Student: The target is ribosomal-protein-alanine acetyltransferase from Brachyspira.

Target sequence: MIIREVHITDAKNVVDFIKEVSDESDFLICASDERELSVEKESEFIQTIEKSVLEKMFLCEIDEKIVGICSIRGINKKRVKHRVSLGISVLKEYWGRGIASKLLEYTINYCKANDLKKIELDVRADNNRAISLYKKFGFEIEGEIRIFFI

Starting binder: SQSPLMRALAGIFINQYLPLVETEEDFEKQMDLLYENYMGDVKDEEQLKEFKEMKKIMFDELFNN

Computed backbone of the complex, before any changes:
Amino acid sequence: MIIREVHITDAKNVVDFIKEVSDESDFLICASDERELSVEKESEFIQTIEKSVLEKMFLCEIDEKIVGICSIRGINKKRVKHRVSLGISVLKEYWGRGIASKLLEYTINYCKANDLKKIELDVRADNNRAISLYKKFGFEIEGEIRIFFI
Amino acid sequence: SQSPLMRALAGIFINQYLPLVETEEDFEKQMDLLYENYMGDVKDEEQLKEFKEMKKIMFDELFNN
């Protein structure tokens, strides 16, 4: 099991992962689902994030297969205090091995090392039950955005 | 207080799993799915203790007010 940053040579394997996780439903990675699923487009995206601090993709590899991805995407505005949104998915066949938690820990540690102090979940506003729970766990609520500090 | 990891898991549960919870039985089923997806065969006793604490806090808020 290897957990690492994505590299441009991973582009095909990332596309394969996105296709497989999309077929499993209910598992979305960050904004990568919003672009065309081609090796060429994925290579272009990976090239931009290799140079970024605010936009990163971390992967879990088992036997040269990508089985999990955790992504962050930053809000590149000087008025926003180092905020990133987070997305994570693991292939269902590979559940039960702690992969998602290891990816989350890796990503959280990256954020701390780079002064990215706020992680947001981009969710719709919902009922008072959910709002109460978000507050109980220390989330700040900004309209439809839920933010926790690391 | 909850670690950054457990706060992330709590947020994921509220966002992705809670919409399917009406009863205590639903809560247990959805928590078991979250555990299977994210924790699995974790043997770290501190993380297991933290997960159980997060689950209890959430249960009490939903059902024991």

Tutor: Every structure and outcome here is a computed prediction, with no binding measurements behind it.

Student: The first design makes the binder edits Asn15Leu and Gln16Arg in helix 1. Asn15 touches target Val123, while Gln16 has no steady partner. What happens?

Tutor: Predicted binding is essentially unchanged, so the starting design stays. Leu15 keeps the Val123 contact, and Arg16 only grazes target Asp26 and Phe27, probably too lightly to matter.

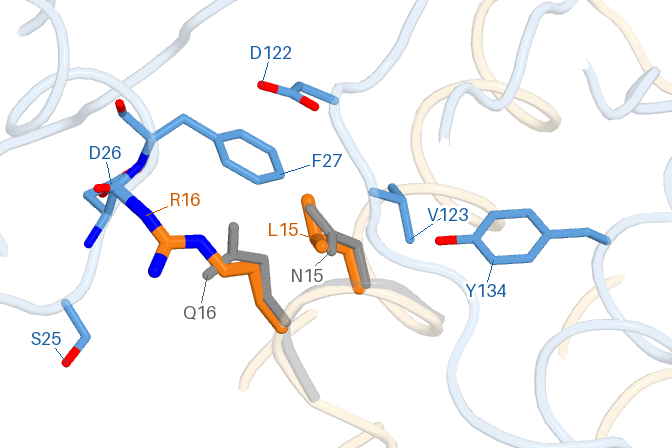
Asn15Leu and Gln16Arg near target Asp26, Phe27 and Val123, with old side chains gray, new ones orange and target residues blue. These views use one predicted model apiece and draw its polar contacts as dashes; the text counts only contacts that most of the models share.

Student: What about Leu18Trp with Leu34Phe? Loop residue Leu18 meets target Arg129, Ala130 and Leu133; Leu34, in helix 2, has no regular target contact.

Tutor: The pair is favored by the calculation and carried forward. Trp18 rests on target Leu133, and binder Asn15 gains a hydrogen bond to the backbone of target Asp122. Phe34 stays off the target and might support the binder's fold, but neither edit can be credited alone.

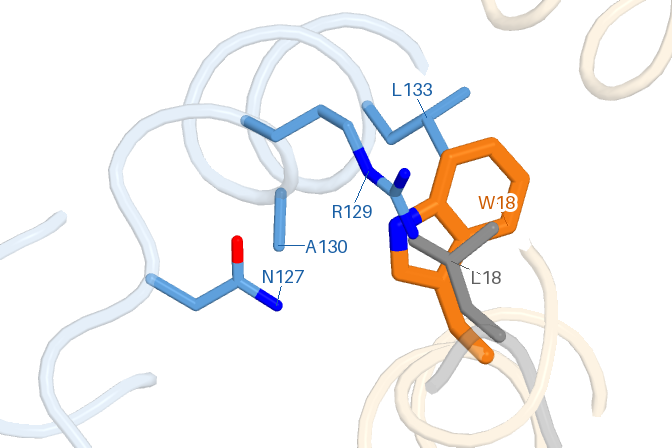
Leu18Trp beside target Arg129, Ala130 and Leu133.

Student: And Gln2Ile with Met39Asn? Near the binder's start, Gln2 touches target Phe137 and hydrogen-bonds to the Lys136 backbone. Met39, in helix 2, shares a backbone hydrogen bond with target Gly98.

Tutor: This is a far poorer predicted binder and is dropped. Ile2 keeps only Phe137, Asn39 bonds to target Ser101 instead, and binder Glu61 loses its salt bridge to target Lys136. Losing both polar links to that lysine may be the cost.

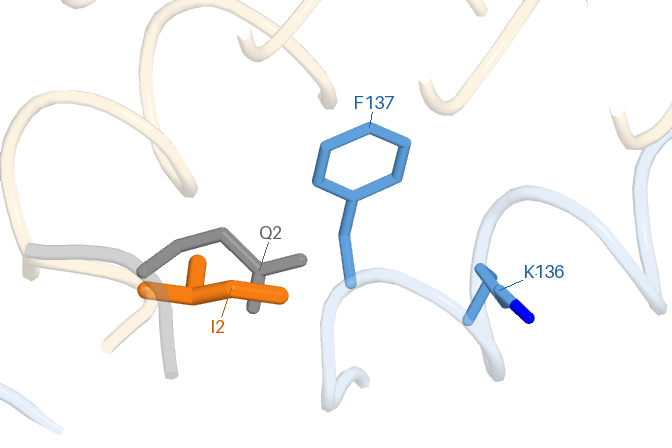
Gln2Ile beside target Lys136 and Phe137.

Student: How about Tyr17Val and Val21Glu? Tyr17, in helix 1, has no lasting target contact, and the loop backbone at Val21 hydrogen-bonds to target Arg129.

Tutor: They are expected to hurt, so neither stays. Val17 reaches target Phe27, but Glu21 loses the bond and forms no salt bridge in its place, which may loosen the loop.

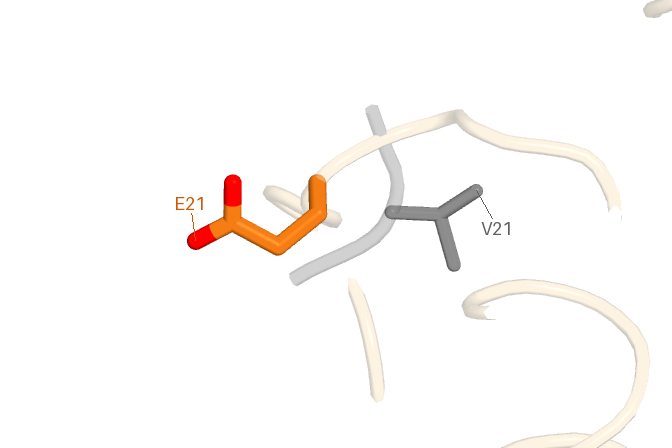
Val21Glu, with no target residue near enough to draw.

Student: What do Pro4Ala and Glu36Leu do? Pro4, in helix 1, touches target Ile108. Glu36, in helix 2, lies against target Trp95 and bonds backbone to backbone with Gly96.

Tutor: They are predicted to strengthen binding and join the best design so far. The old contacts remain, and Ala4 adds target Ile150. Alanine may fit neatly between the isoleucines, and leucine may suit the tryptophan ring better than a charged side chain does.

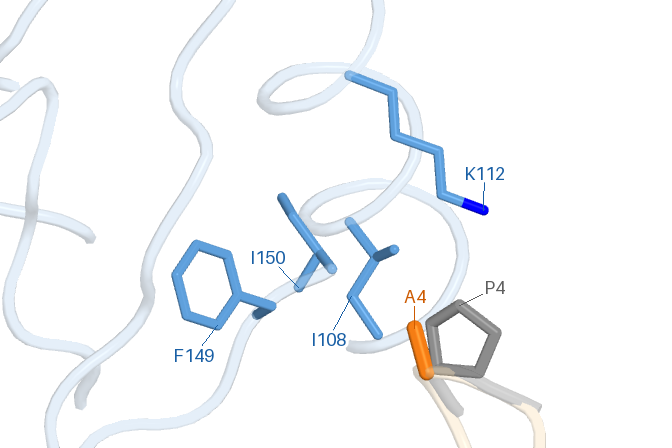
Pro4Ala near target Ile108 and Ile150.

Student: Then Ala4Gln, at that same spot, with Ile57Val? Ile57, in helix 3, contacts target Lys136 and Phe137.

Tutor: The calculation strongly disfavors them, and they are discarded. Val57 keeps both partners, while Gln4 trades the isoleucines for target Phe149 and a hydrogen bond to Lys112. Binder Gln2 and Leu5 also lose contacts, suggesting that the longer, polar residue displaces the start of helix 1.

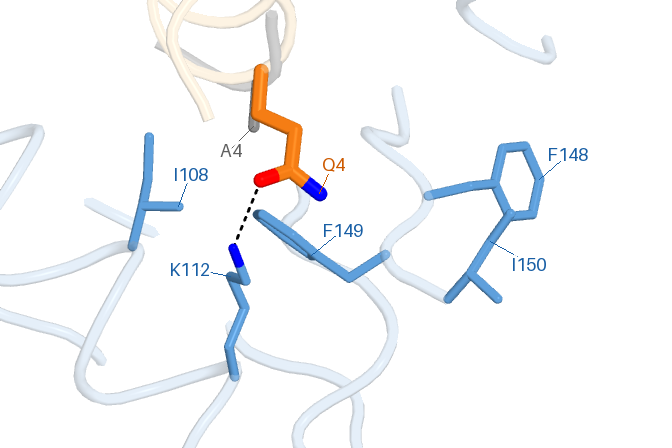
Ala4Gln among target Ile108, Lys112, Phe149 and Ile150.

Student: What about Leu36Glu with Asn37Leu? Both old residues lie against target Trp95, and Asn37 also hydrogen-bonds to it.

Tutor: This is expected to be a weaker binder and is set aside. Glu36 retains its position's contacts, and Leu37 touches target Val90 and Trp95, but its side chain cannot hydrogen-bond. That loss or the restored charge could be responsible.

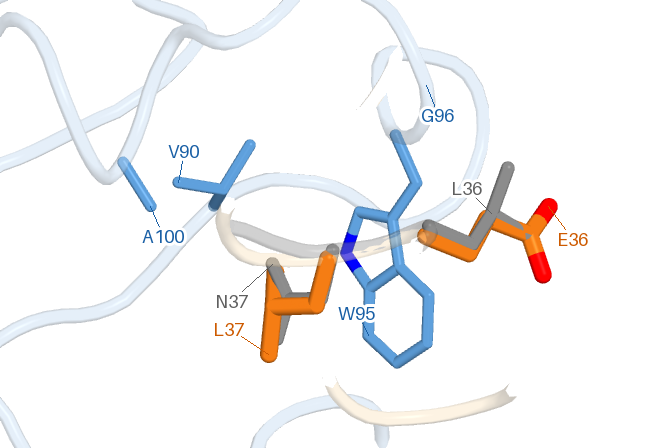
Asn37Leu and Leu36Glu near target Val90, Trp95 and Gly96.

Student: And Arg7Tyr with Ala8Phe, in helix 1? Both old residues touch target Phe148; Arg7 also meets Phe137 and hydrogen-bonds to the Phe149 backbone.

Tutor: They are predicted to weaken binding greatly, so both go. Tyr7 keeps the aromatic neighbors without the bond. Phe8 reaches many hydrophobic target residues, including Leu86, Ile119 and Leu121, yet binder Ala4 loses both isoleucines. The added bulk may push the helix out of place.

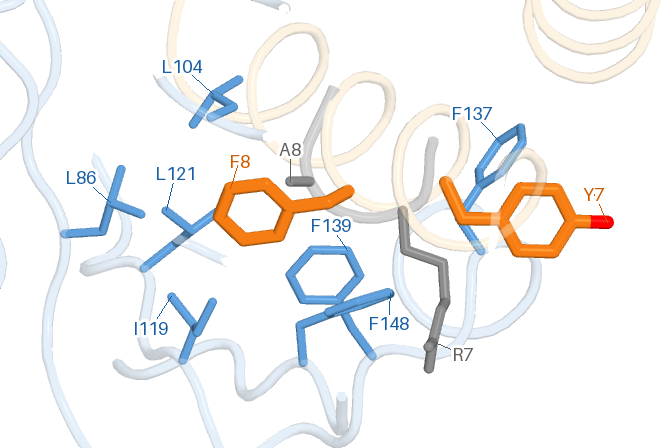
Ala8Phe and Arg7Tyr among target Leu86, Ile119, Leu121, Phe137 and Phe148.

Student: Suppose Asn37Leu comes with Tyr38Phe? Asn37 bonds to target Trp95, while Tyr38 contacts target Ile88, Ala100 and Leu104, with backbone hydrogen bonds to Ser101.

Tutor: That is a much poorer predicted binder, and it is not kept. Leu37 adds target Val90 and Ala100 but again lacks the Trp95 bond. Phe38 loses Leu104 and part of the bonding to Ser101. Extra hydrophobic contact apparently cannot replace these anchors.

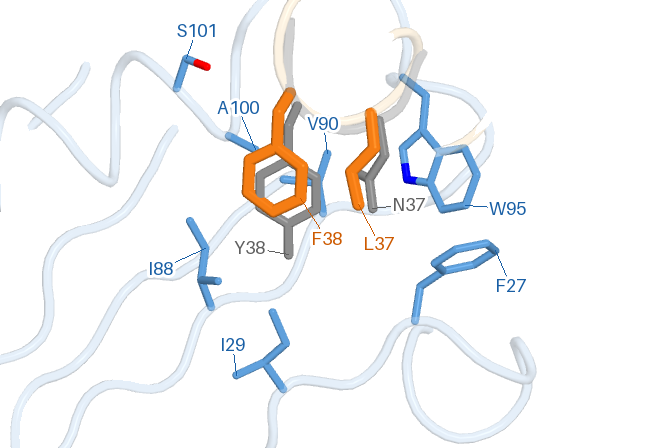
Tyr38Phe and Asn37Leu near target Ile88, Trp95, Ala100 and Ser101.

Student: What of Arg7Ala and Glu61Ala? Arg7 has those target phenylalanine contacts. Glu61, in helix 3, touches target Leu133, hydrogen-bonds to Ser132 and forms a salt bridge with Lys136.

Tutor: The edits are expected to hurt and are left out. Ala7 retains only Phe148, and Ala61 just brushes Leu133. The missing polar links are the likely cause.

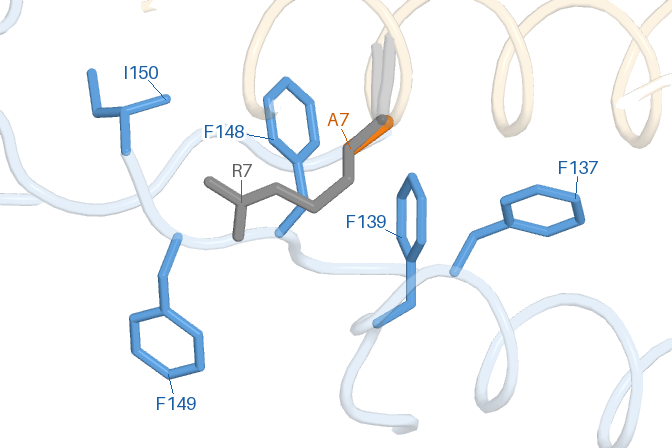
Arg7Ala near target Phe137, Phe148 and Phe149.

Student: How do Ala8Ser and Leu62Phe fare? Ala8 sits against target Phe148, and Leu62, in helix 3, currently has no steady target partner.

Tutor: They are heavily disfavored by the calculation and dropped. Ser8 only skims target Ile108, Ile119 and Phe148, and Phe62 hardly reaches target Arg129. A hydroxyl may be costly in such oily surroundings, though Phe62 could contribute.

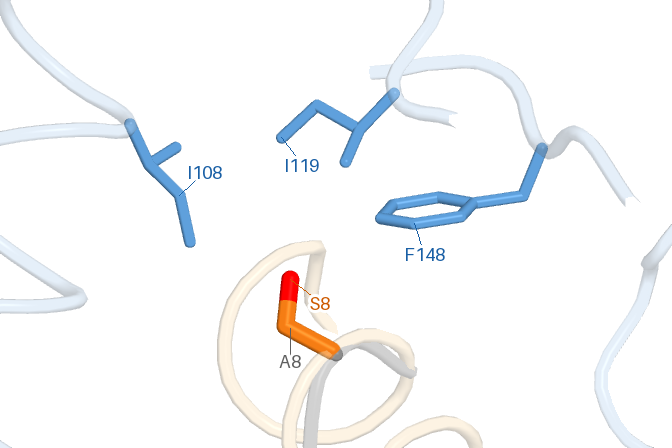
Ala8Ser near target Ile108, Ile119 and Phe148.

Student: And Ile14Val with Ile57Leu? Ile14, in helix 1, rests on target Leu133 and Tyr134, and Ile57 on target Lys136 and Phe137.

Tutor: The pair is predicted to weaken binding, so the isoleucines stay. Both positions keep their partners and Val14 adds target Ala130, while binder Arg7 loses target Phe148. These contacts offer no clear explanation.

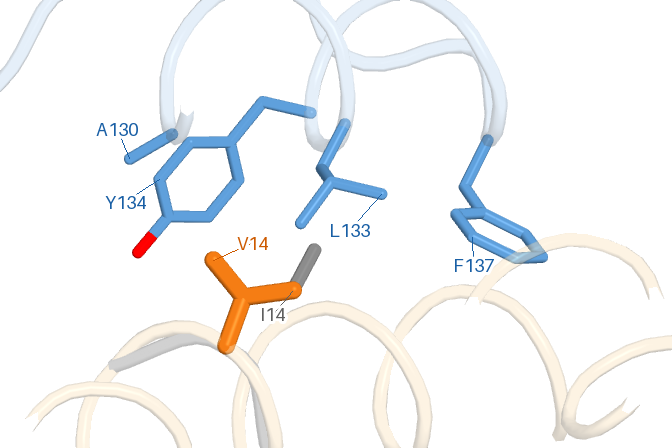
Ile14Val beside target Ala130, Leu133 and Tyr134.

Student: What about Leu36Ala and Glu61Phe? Leu36 leans on target Trp95, and Glu61 has its polar links to target Ser132 and Lys136.

Tutor: This is expected to be a far weaker binder and is discarded. Ala36 keeps the backbone bond to target Gly96 but loses Trp95. Phe61 touches target Ser132, Leu133 and Lys136 with no hydrogen bond or salt bridge. Two separate patches probably suffer at once.

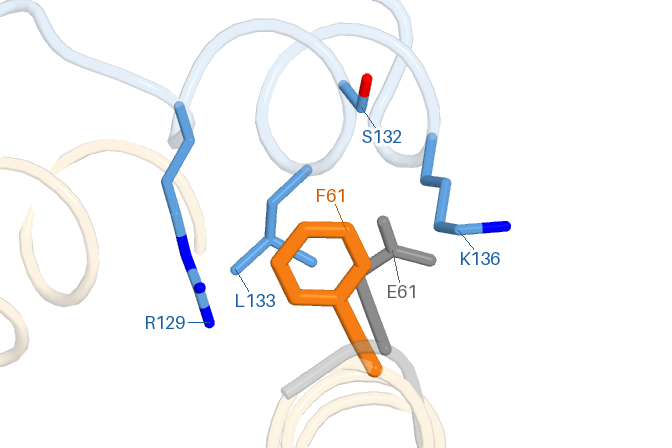
Glu61Phe beside target Ser132, Leu133 and Lys136.

Student: And Asn15His with Val42Tyr? Asn15 now hydrogen-bonds with target Asp122 and Tyr134, while loop residue Val42 grazes target Gly98 and Ser101.

Tutor: They are expected to hurt greatly, and neither is retained. His15 keeps the bonds and adds target Val123, and Tyr42 meets Gly98 and Ser101 more fully. Binder Leu5 loses target Ile108, hinting at a shift, but the contacts hardly explain so large an effect.

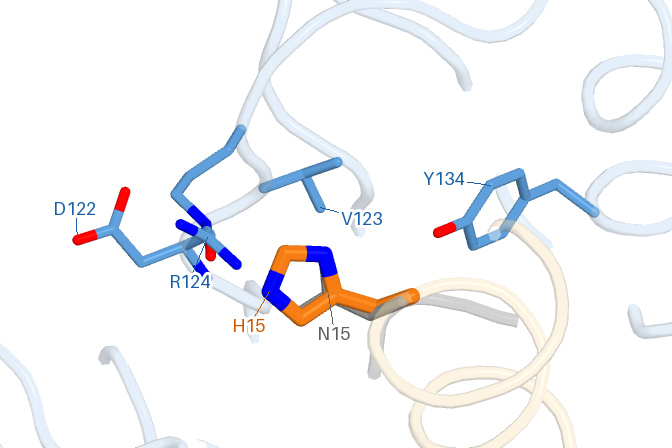
Asn15His near target Asp122, Val123 and Tyr134.

Student: What happens with Leu20Tyr and Gln47Leu? Loop residue Leu20 has no consistent target contact; Gln47, in helix 3, hydrogen-bonds to target Glu105.

Tutor: This is a better predicted binder and becomes the best design so far. Tyr20 brushes target Arg129, Leu47 swaps its bond for a faint touch on target Ser101, and binder Trp18 settles against target Leu133. The bond seems dispensable, but these modest changes leave the gain unexplained.

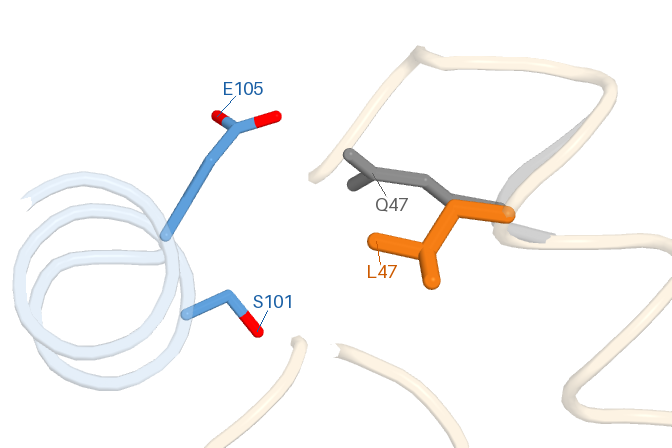
Gln47Leu near target Ser101 and Glu105.

Student: What if Tyr20Leu and Phe34Leu restore two original residues? Tyr20 only skims target Arg129, and Phe34 has no steady target contact.

Tutor: That is predicted to weaken binding sharply, so the aromatics remain. Neither leucine engages the target, yet binder Leu5 and Leu9 lose contacts with it. The rings may help hold the binder in shape, though their separate roles are unknown.

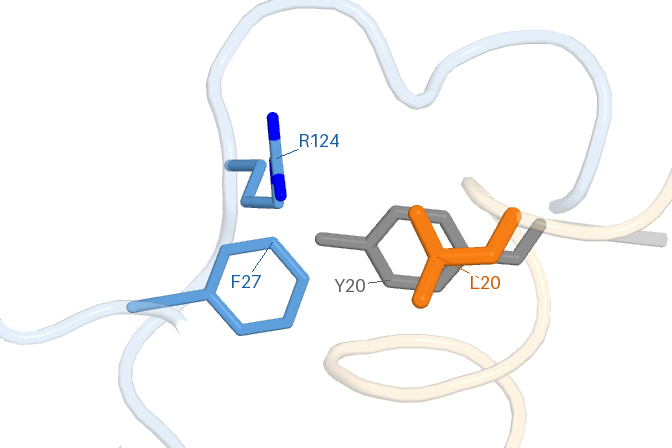
Tyr20Leu with target Phe27 and Arg124.

Student: And Leu5Gly with Ile14Val? In helix 1, Leu5 touches target Leu104, Glu105 and Ile108, and Ile14 touches target Leu133 and Tyr134.

Tutor: The calculation strongly disfavors this design, and it is dropped. Val14 again adds target Ala130, but Gly5 scarcely reaches Ile108, and binder Ala4 and Tyr38 lose contacts too. Glycine probably leaves a gap and makes the helix less stable.

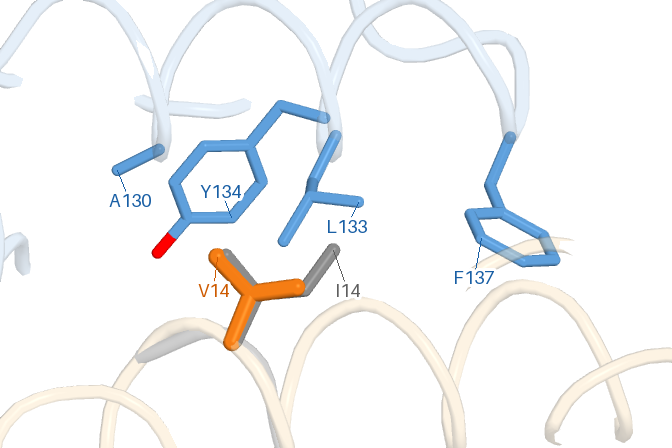
Ile14Val near target Ala130, Leu133, Tyr134 and Phe137.

Student: Which design is best overall?

Tutor: The one carrying Pro4Ala, Leu18Trp, Leu20Tyr, Leu34Phe, Glu36Leu and Gln47Leu, which is expected to be a far stronger binder than the start.

Final binder: SQSALMRALAGIFINQYWPYVETEEDFEKQMDLFYLNYMGDVKDEELLKEFKEMKKIMFDELFNN

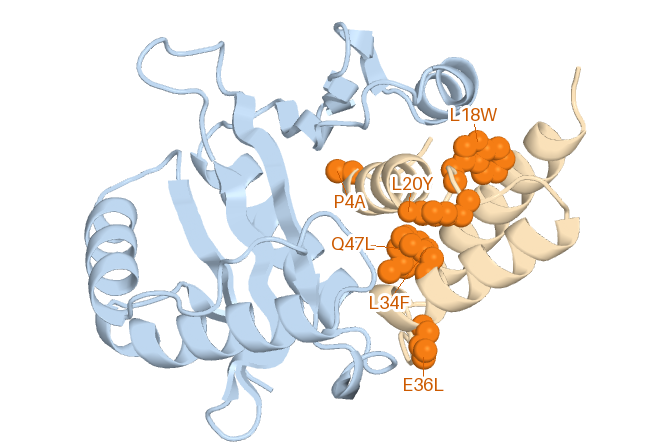
The final complex, with the target pale blue, the binder pale orange and side chains that differ from the start as orange spheres.

Student: So what does this target want from a binder?

Tutor: The edits come in pairs, so individual preferences are inferences. The predictions favor closely fitted hydrophobic side chains: small alanines at binder positions 4 and 8 against target Ile108 and Phe148, Leu5 against target Leu104 and Ile108, Ile14 and Trp18 against target Leu133, Leu36 against target Trp95, and Ile57 against target Phe137.

They also favor keeping the binder's polar anchors: Gln2 and Arg7 to the backbone of target Lys136 and Phe149, Asn15 to target Asp122, the Val21 backbone to target Arg129, Asn37 to target Trp95, the Tyr38 backbone to target Ser101, and Glu61 to target Ser132 and Lys136. Aromatics at binder positions 20 and 34 are favored together despite little target contact.

The predictions argue against bulky or polar residues at position 8, glutamine at 4, glycine at 5, and trading those anchors for hydrophobic surface. More contacts alone do not make a better predicted binder.